# Antibody replacements against an MGS-like domain

Target, an MGS-like domain-containing protein from Mesangiospermae: MLDGCVKNLHPKVHGGILARRNLKHHMEALNEHEIGTIDVVVVNLYPFYDKVSSTSGISFEDGIENIDIGGLAMIRAAAKNHRYVLVKVDPKDYPELLEYLKGNQGDEMFCRKLAWKAFECVASYCSEVSEWLWKQTGVGSIFKGRAS

Starting antibody Fv: VH: QVQLQQSDAELVKPGASVKISCKASGYTFTDYFIHWAKQKPEQGLEWIGYIDPENGNTKYNEKFKGKATLTADKSSSTAYMQLNSLTSEDSAVYFCKRSPPHHWGQGTTLTVSS VL: DIQMTQSPASLSVSVGETVTITCRASENIDNWLAWYQQKQGKSPQLLVYAADRLADGVPSRFSGSGSGTQYSLKINSLQSEDFGSYYCQHNKGEIRTFGGGTRLEIK

Structure prediction before any mutation:
């Protein structure tokens, strides 16, 4: 659908991520709609600048098509529900992923740390997209000078 | 393989300070909290606090505020616990622990003796 | 702070028996609970996390259960290597509290 752009936005995927496992009416809603829980979300967001700069002569339209929507949405959903959902966004951590899955989601402060790292990743990605779009407007010196 | 290597046993006089180290290896040090616990002879475990090595943030059991200070050195992948104004009540085995997944250091015995 | 009351404080049992150790939290901890085993002279080792999930490598004769404020560790068919001390610990929020411990001794 929409060349795959909405696949990761499907209500069953986000329902499986966002359901708060301690709330009976959330879990009953999942069961009524035959939605399974998703306890681990691993998303590799390819750095936006690396993607658009590695393609010589990329058009504005191709740059737009390279903006990740679904991956960002899943990262944010998992981080929002960090009490019940593990989120990993750095591929350098993948060799340790099995140990994460064995370790557990039974440490609330660790889950908060992962949520913070997930939103930091999203913020960095969106900042790169924003800077690239700013360069496409021709008003670069004004926007370039703003404080972050 | 994950390993937490603690410093050697210490024998110190009352009123002194001591700094116990916990050197981490086999994983990305800044990705996990380091917790510290105390165990007096023939007694149970007491949680002292944790540090996040990534940003230096700490949280302490109220009982140990002012007694213990937790720090971490990213460049050496080493966490530290300093214990101040030592008394005989501070004589114990002290453990560091990565969590999660859980890996414990071997323990450091502290003896405070006049 | 959430208080953890662990019972019994000690238990003398024979190999092959079934043992249950309990922990009561002073308030709801939503299954944020771990069980540790500590053999004499050794560091503690994780047995159970999230109240009812076995840590990797832990024999299936161990099981955790409970919810809210009441939690239990059960050891079926006790083996000689199971003697030692057992501790619960809550990890809800920022503060951690251990239970008082249970010494499991051979009869």
């Amino acid at each position: 659908m929409l060349d795959g752009c909405v696949k990761n936005l499907h209500p069953k995927v986000h329902g499986g991520i966002l359901a708060r496992r301690n709330l009976k009416h959330h879990m009953e809603a999942l069961n009524e709609h035959e939605i399974g829980t998703i306890d681990v979300v691993v998303v590799n967001l390819y750095p936006f600048y690396d993607k658009v700069s590695s393609t010589s002569g990329i058009s504005f339209e191709d740059g737009i098509e390279n903006i990740d929507i679904g991956g960002l949405a899943m990262i944010r959903a998992a981080a929002k529900n960090h009490r019940y959902v593990l989120v990993k966004v750095d591929p350098k951590d993948y060799p340790e992923l099995l140990e994460y899955l064995k370790g557990n989601q039974g440490d609330e402060m660790f889950c908060r740390k992962l949520a913070w790292k997930a939103f930091e990743c999203v913020a960095s990605y969106c900042s790169e997209v924003s800077e690239w779009l700013w360069k496409q407007t021709g008003v670069g010196s004004i926007f370039k000078g703003r404080a972050s | 393989q994950v390993q937490l290597q603690q410093s050697d046993a210490e024998l110190v006089k009352p009123g002194a300070s001591v700094k116990i180290s916990c050197k981490a290896s086999g994983y990305t040090f800044t990705d996990y909290f380091i917790h510290w616990a105390k165990q007096k002879p023939e007694q149970g475990l007491e949680w002292i606090g944790y540090i996040d090595p990534e940003n230096g943030n700490t949280k302490y059991n109220e009982k140990f505020k002012g007694k213990a200070t937790l720090t971490a050195d990213k460049s050496s992948s080493t966490a530290y616990m300093q214990l101040n104004s030592l008394t005989s009540e501070d004589s114990a085995v002290y453990f560091c622990k990565r969590s999660p997944p859980h890996h414990w250091g071997q323990g450091t015995t502290l003896t405070v003796s006049s | 702070d959430i208080q953890m009351t662990q019972s019994p404080a000690s238990l003398s049992v024979s190999v092959g028996e079934t043992v249950t150790i309990t922990c009561r939290a002073s308030e709801n901890i939503d299954n944020w609970l771990a069980w540790y085993q500590q053999k004499q002279g050794k560091s503690p080792q994780l047995l159970v996390y999230a109240a009812d999930r076995l840590a990797d490598g832990v024999p299936s004769r161990f099981s955790g259960s409970g919810s809210g404020t009441q939690y239990s560790l059960k050891i079926n068919s006790l083996q000689s290597e199971d003697f030692g001390s057992y501790y619960c610990q809550h990890n809800k929020g920022e503060i951690r509290t251990f239970g008082g411990g249970t010494r499991l001794e051979i009869k």

The site covers helical target residues, including Arg83, Asp93, Glu99 to Gly103 and Glu108 to Lys113, and loop residues Asp90, Glu96 and Asn104 to Asp107. Numbering is sequential along each chain, and residues without a heavy-chain or light-chain label are the target's.

All structures and effects on binding here are computed, not measured. Each mutant is built on and compared with the baseline, the best design so far.

## Heavy-chain aspartate 52 to tyrosine and proline 100 to tyrosine

Heavy-chain Asp52 (CDR-H2) forms a salt bridge with Lys113, and heavy-chain Pro100 (CDR-H3) rests against Asp107 and Phe110. This mutant's predicted affinity sinks far below the baseline. No reliable pose emerges; lost charge pairing or added bulk could be responsible.

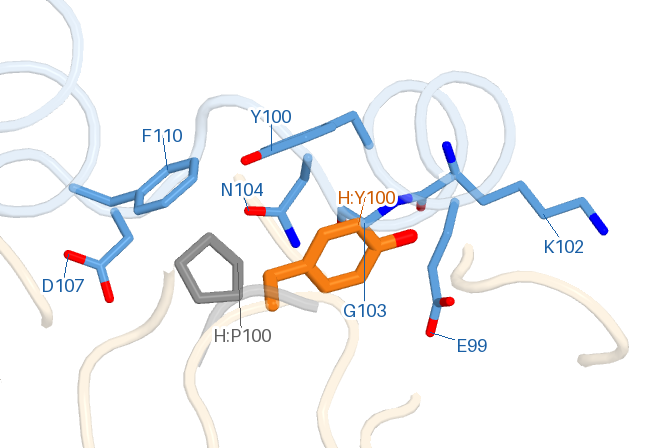
Heavy-chain proline 100 to tyrosine, overlaid on the earlier pose near Asp107 and Phe110, with the old side chain gray, the new orange and target residues blue. Throughout, dashed lines are the polar contacts of just the one model drawn; the description keeps to bonds found in a majority of the models.

## Light-chain tyrosine 49 to arginine

This framework tyrosine lies against Asn104. In silico, the replacement should raise affinity, and it joins the baseline. The arginine hydrogen-bonds to the backbone of Lys102 and Asn104 and contacts Gly103 and Gly106. Its long, donor-rich side chain likely suits the carbonyls exposed where the helix ends.

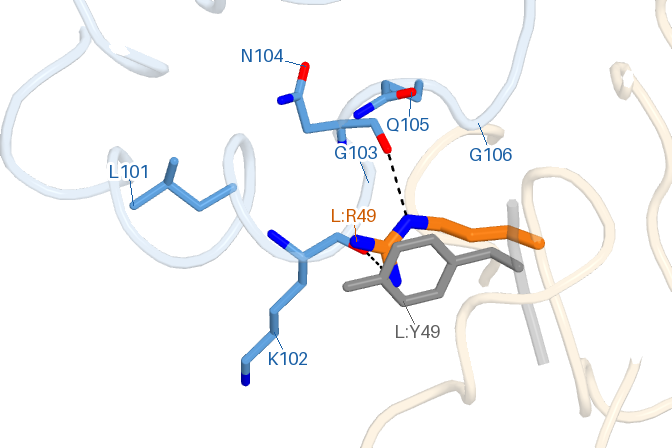
Light-chain tyrosine 49 to arginine, beside Lys102, Gly103 and Asn104.

## Heavy-chain proline 101 to arginine

This CDR-H3 proline touches Glu99, Lys102 and Gly103. The replacement severely compromises predicted affinity. The complex cannot be modelled confidently, so contacts offer no explanation.

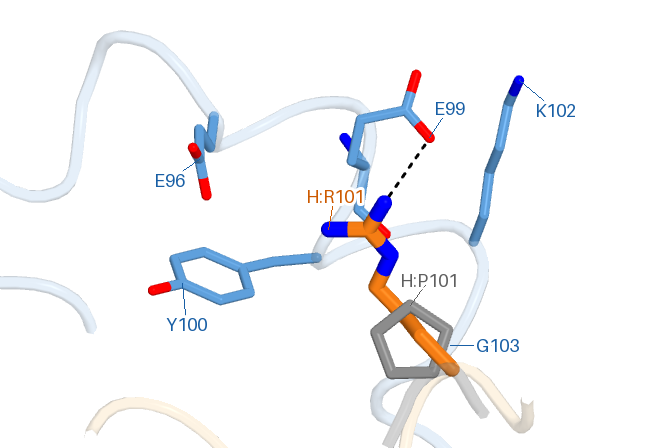
Heavy-chain proline 101 to arginine, near Glu99, Lys102 and Gly103.

## Heavy-chain threonine 28 to asparagine, tyrosine 32 to tryptophan and proline 101 to arginine; light-chain glutamate 94 to aspartate

Heavy-chain Thr28 grazes Glu96, heavy-chain Tyr32 meets Tyr100 and Phe110, and heavy-chain Pro101 touches Glu99, Lys102 and Gly103. Light-chain Glu94 contacts Met109. The computed binding call is a gain, and all four replacements carry forward.

The tryptophan extends to Glu99, which the arginine also engages through a salt bridge. The aspartate keeps Met109, while the asparagine makes no lasting contact. Since the same arginine fares badly alone, its effect apparently depends on its companions.

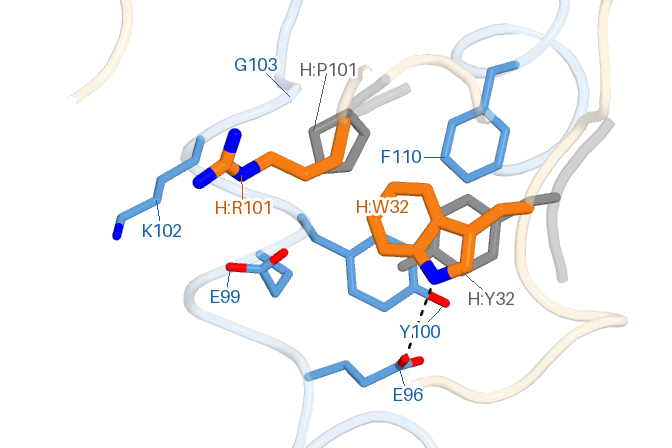
Heavy-chain tyrosine 32 to tryptophan and proline 101 to arginine, around Glu99, Tyr100 and Phe110.

## Light-chain tryptophan 32 to tyrosine

This CDR-L1 tryptophan spans Arg83, Gln105, Asp107, Glu108 and Cys111. The mutant's modelled affinity falls well below the baseline. Tyrosine hydrogen-bonds to Arg83 but loses Gln105 and Cys111, and heavy-chain His35 releases Asp107. The broader indole probably fills this surface better.

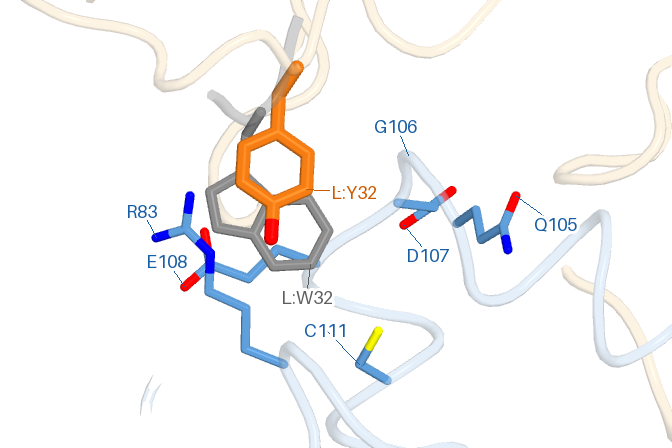
Light-chain tryptophan 32 to tyrosine, among Arg83, Gln105 and Glu108.

## Heavy-chain arginine 98 to histidine and proline 100 to isoleucine; light-chain aspartate 56 to arginine and asparagine 91 to serine

Heavy-chain Arg98 pairs with Glu99, and heavy-chain Pro100 sits against Gly103, Gly106, Asp107 and Phe110. Light-chain Asp56 pairs with Lys102, and light-chain Asn91 bonds to the Gly106 backbone. In silico, these replacements should sharply lower affinity. No dependable pose results. Disrupted salt bridges are a plausible cause, though no replacement is isolated.

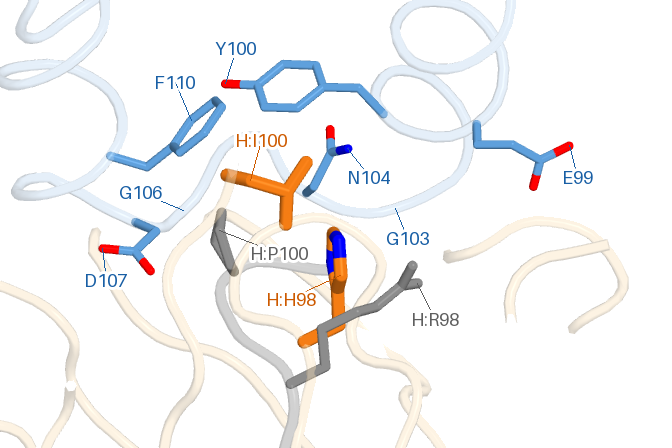
Heavy-chain proline 100 to isoleucine and arginine 98 to histidine, near Glu99, Gly106 and Phe110.

## Heavy-chain aspartate 31 to lysine; light-chain alanine 55 to aspartate

Heavy-chain Asp31 (CDR-H1) sits near the like-charged Asp93 and Glu96, while light-chain Ala55 has no stable contact. The pair boosts predicted affinity and enters the baseline. The lysine forms salt bridges with Asp90 and Asp93, despite nearby Lys117; the new aspartate only brushes Lys102. Turning repulsion into attraction probably helps, though both changes arrive together.

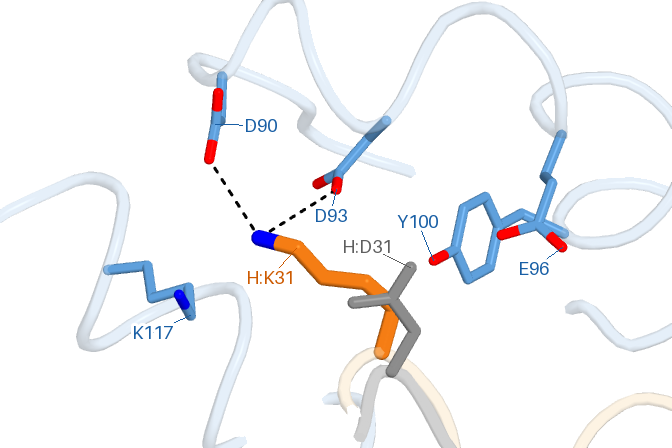
Heavy-chain aspartate 31 to lysine, with Asp90, Asp93 and Glu96.

## Heavy-chain lysine 31 to methionine

The lysine pairs with Asp90 and Asp93 and makes a backbone hydrogen bond to Tyr100. The computed call is a large loss. Methionine merely leans on Tyr100. It is similarly long but neutral, suggesting that positive charge matters here.

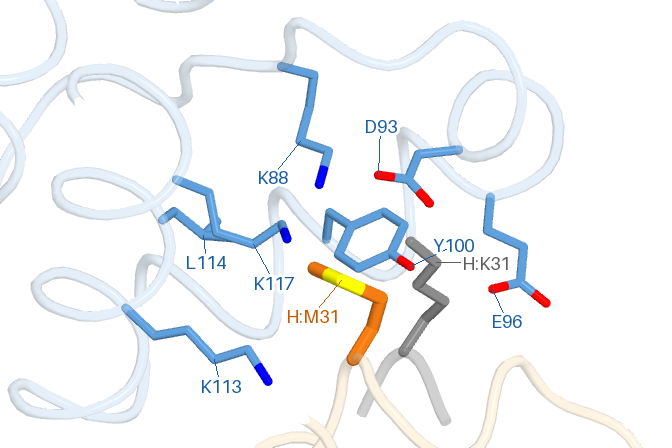
Heavy-chain lysine 31 to methionine, near Asp93 and Tyr100.

## Heavy-chain tryptophan 32 to tyrosine, aspartate 52 to glutamine and glutamate 54 to glycine; light-chain aspartate 94 to glutamine

Heavy-chain Trp32 covers Glu96, Glu99 and Tyr100. Both heavy-chain acids pair with Lys113, the glutamate also with Lys117, and light-chain Asp94 touches Met109. Predicted affinity drops far below the baseline. The pose is uncertain, but leaving those lysines without partners may contribute.

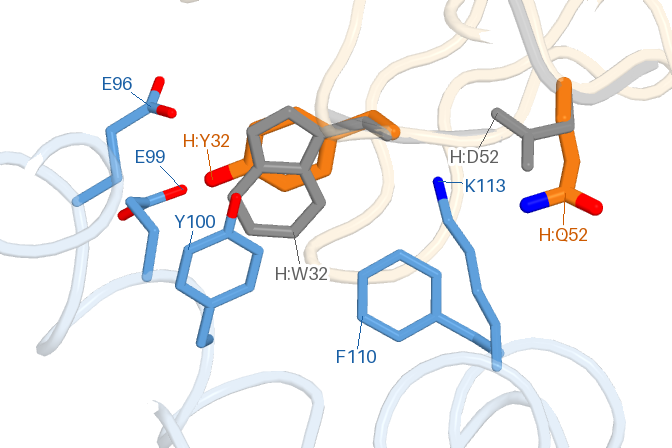
Heavy-chain tryptophan 32 to tyrosine and aspartate 52 to glutamine, overlaid on the earlier pose near Glu99, Tyr100 and Lys113.

## Heavy-chain tyrosine 50 to arginine

This CDR-H2 tyrosine rests on Met109. In silico, the replacement should leave affinity about the same, and the baseline stands. Arginine finds no consistent partner, so the tyrosine's contact appears dispensable.

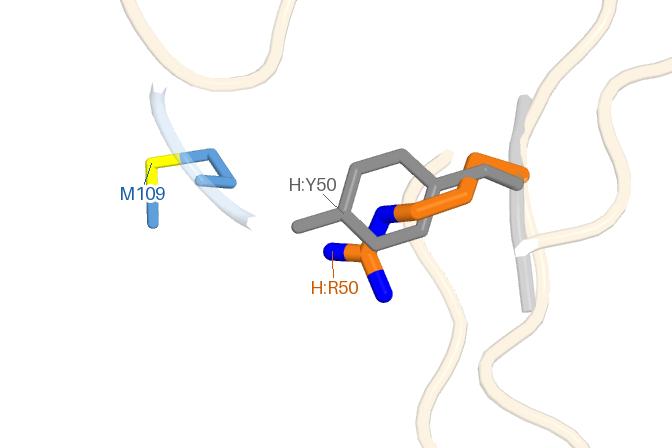
Heavy-chain tyrosine 50 to arginine, beside Met109.

## Heavy-chain tryptophan 32 to tyrosine

The tryptophan hydrogen-bonds to Glu96 and lies across Glu96, Glu99 and Tyr100. The replacement compromises predicted affinity. Tyrosine keeps Glu96 and Tyr100 but loses Glu99, and heavy-chain Lys31 parts from Asp90. The larger ring likely bridges this helix face better.

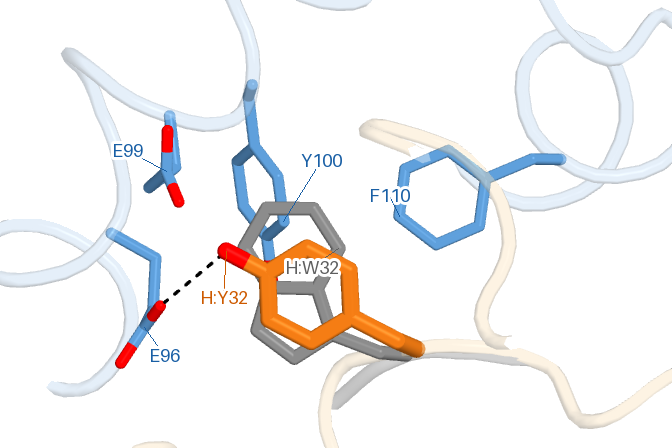
Heavy-chain tryptophan 32 to tyrosine, against Glu96, Glu99 and Tyr100.

## Heavy-chain asparagine 28 to glycine

In the current baseline, this CDR-H1 residue makes a backbone hydrogen bond to Glu96. The computed call is essentially no change, and asparagine stays. Glycine preserves the bond, which needs no side chain, although heavy-chain Lys31 loses Asp90.

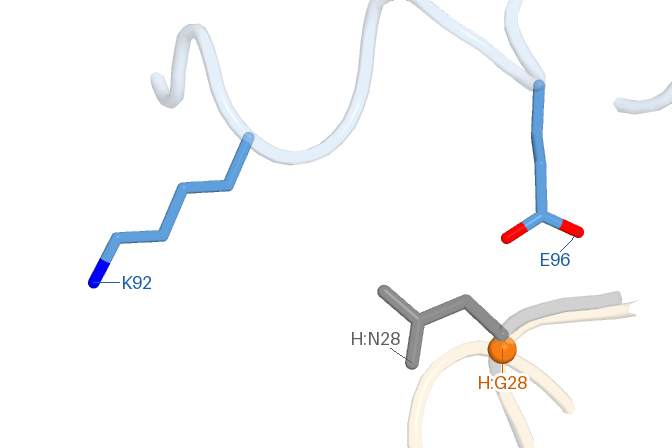
Heavy-chain asparagine 28 to glycine, near Lys92 and Glu96.

## Heavy-chain histidine 35 to arginine and aspartate 52 to glycine; light-chain aspartate 56 to arginine and glycine 93 to alanine

Heavy-chain His35 hydrogen-bonds to Asp107, as the light-chain Gly93 backbone does to Glu108. Heavy-chain Asp52 pairs with Lys113, and light-chain Asp56 with Lys102. The mutant's expected affinity lands far below the baseline. No trustworthy pose forms; removing both acids and placing arginine near Lys102 may be unfavorable.

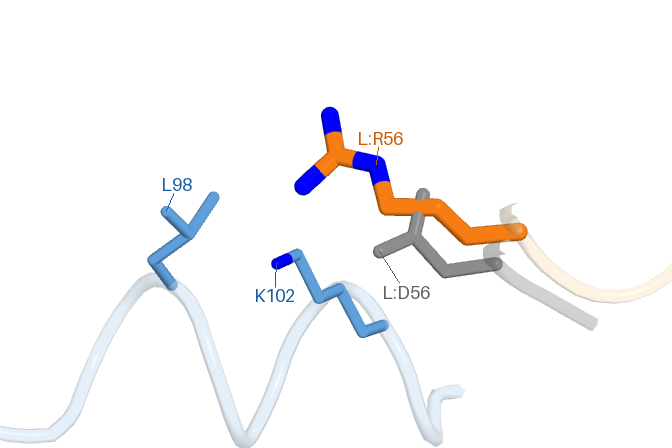
Light-chain aspartate 56 to arginine, overlaid on the earlier pose beside Leu98 and Lys102.

## Light-chain arginine 53 to lysine and arginine 96 to tryptophan

Light-chain Arg53 skims Asn104 and Gln105, while light-chain Arg96 (CDR-L3) pairs with Asp107. In silico, the replacements should hardly alter affinity, and neither is kept. Lysine settles against Gln105 and tryptophan against Asp107, perhaps offsetting the lost salt bridge.

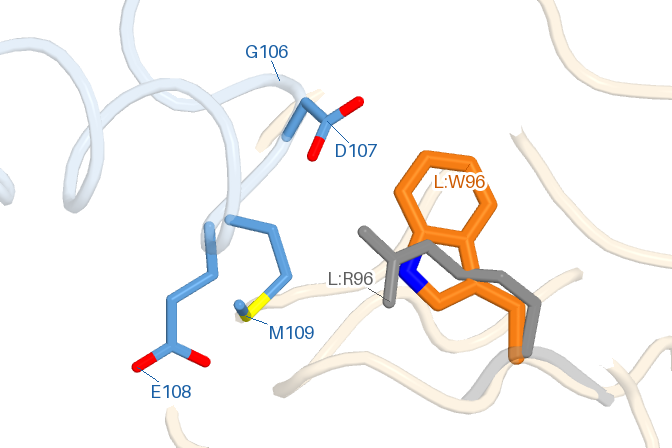
Light-chain arginine 96 to tryptophan, near Asp107 and Met109.

## Heavy-chain lysine 31 to aspartate, tryptophan 32 to tyrosine and arginine 101 to proline; light-chain arginine 49 to tyrosine

The heavy-chain residues engage Asp90, Asp93, Glu96 and Glu99, and light-chain Arg49 binds the Lys102 and Asn104 backbone. Restoring these starting residues weakens predicted binding. Their salt bridges and the arginine's backbone bonds disappear, and the aspartate again faces Asp93. Poorer charge matching likely contributes.

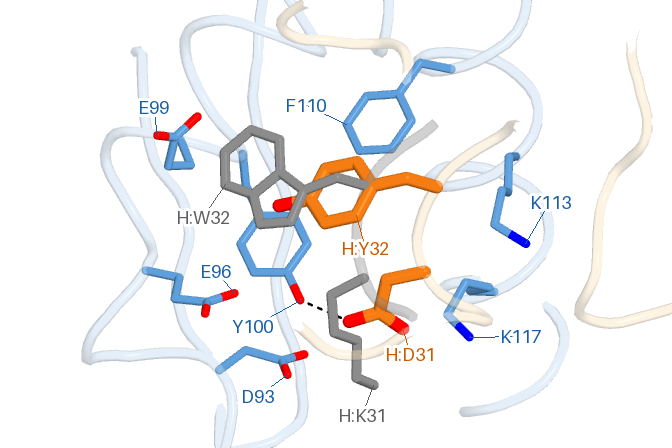
Heavy-chain lysine 31 to aspartate and tryptophan 32 to tyrosine, near Asp93, Glu96 and Tyr100.

## Heavy-chain phenylalanine 33 to glutamine and tyrosine 50 to arginine

Heavy-chain Phe33 contacts Met109, Phe110 and Lys113, and heavy-chain Tyr50 shares Met109. The computed call is a loss. Glutamine retains only Phe110, and arginine has no steady partner. Because that arginine is tolerated alone, losing the phenylalanine's hydrophobic packing is the likelier cause.

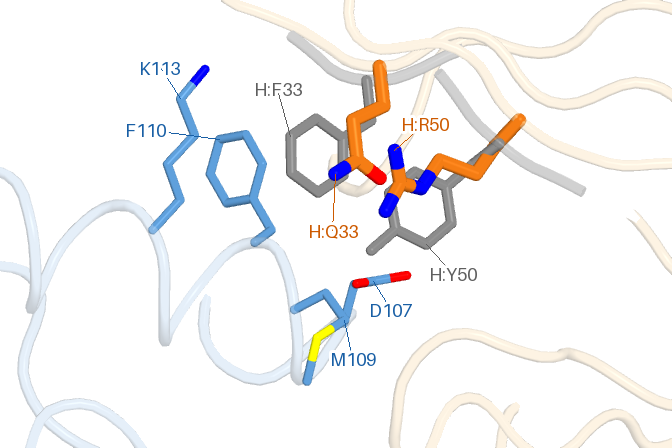
Heavy-chain phenylalanine 33 to glutamine and tyrosine 50 to arginine, by Met109, Phe110 and Lys113.

## Heavy-chain lysine 31 to aspartate and arginine 101 to glutamine; light-chain tryptophan 32 to arginine and arginine 96 to isoleucine

Heavy-chain Lys31 pairs with Asp90 and Asp93, heavy-chain Arg101 with Glu99, and light-chain Arg96 with Asp107. Light-chain Trp32 covers Arg83, Gln105 and Glu108. Modelled affinity sinks far below the baseline.

The aspartate gains Lys117 but faces Asp93, and the new arginine faces Arg83. Glutamine holds Glu99 by a hydrogen bond, while isoleucine makes no stable contact. The like-charge encounters and lost salt bridges probably add up.

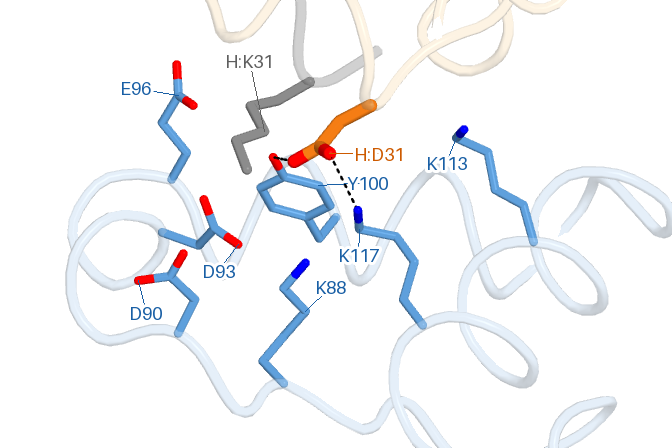
Heavy-chain lysine 31 to aspartate, among Asp90, Asp93 and Lys117.

## What the target wants

The best design carries heavy-chain Asn28, Lys31, Trp32 and Arg101 with light-chain Arg49, Asp55 and Asp94. Its interface is confidently modelled, and its predicted binding far exceeds that of the start.

Final sequences: VH: QVQLQQSDAELVKPGASVKISCKASGYNFTKWFIHWAKQKPEQGLEWIGYIDPENGNTKYNEKFKGKATLTADKSSSTAYMQLNSLTSEDSAVYFCKRSPRHHWGQGTTLTVSS VL: DIQMTQSPASLSVSVGETVTITCRASENIDNWLAWYQQKQGKSPQLLVRAADRLDDGVPSRFSGSGSGTQYSLKINSLQSEDFGSYYCQHNKGDIRTFGGGTRLEIK

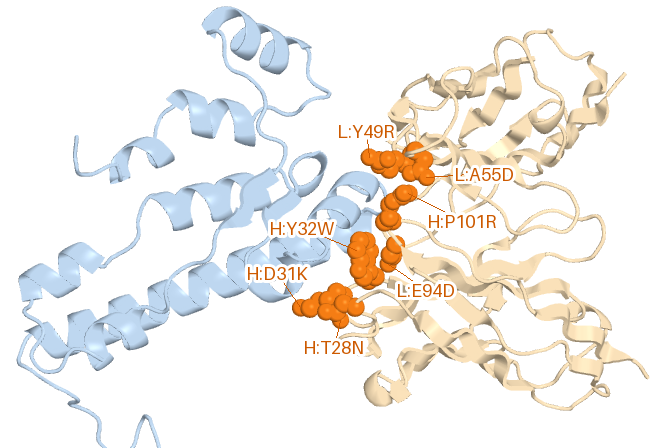
The final complex, with the target pale blue, the binder pale orange and side chains differing from the start as orange spheres.

The predictions favor a positive charge at heavy-chain 31, facing Asp90 and Asp93, and arginine at light-chain 49 for the backbone around Lys102 and Asn104. They favor broad aromatics too: heavy-chain Trp32 across Glu96 to Tyr100, heavy-chain Phe33 on Met109 and Phe110, and light-chain Trp32 by Arg83 and Glu108. Heavy-chain Arg101 suits Glu99, but seemingly only with accompanying replacements.

On evidence from combined replacements only, they also favor keeping heavy-chain Arg98 opposite Glu99, heavy-chain Pro100 against Phe110, and acids at heavy-chain 52 and 54 and light-chain 56 opposite the target's lysines. Heavy-chain 28 and 50 and light-chain 53 and 96 tolerate the changes tried. The models disfavor shrinking either tryptophan, removing the positive charge at heavy-chain 31, and stripping acidic partners from Lys102, Lys113 and Lys117.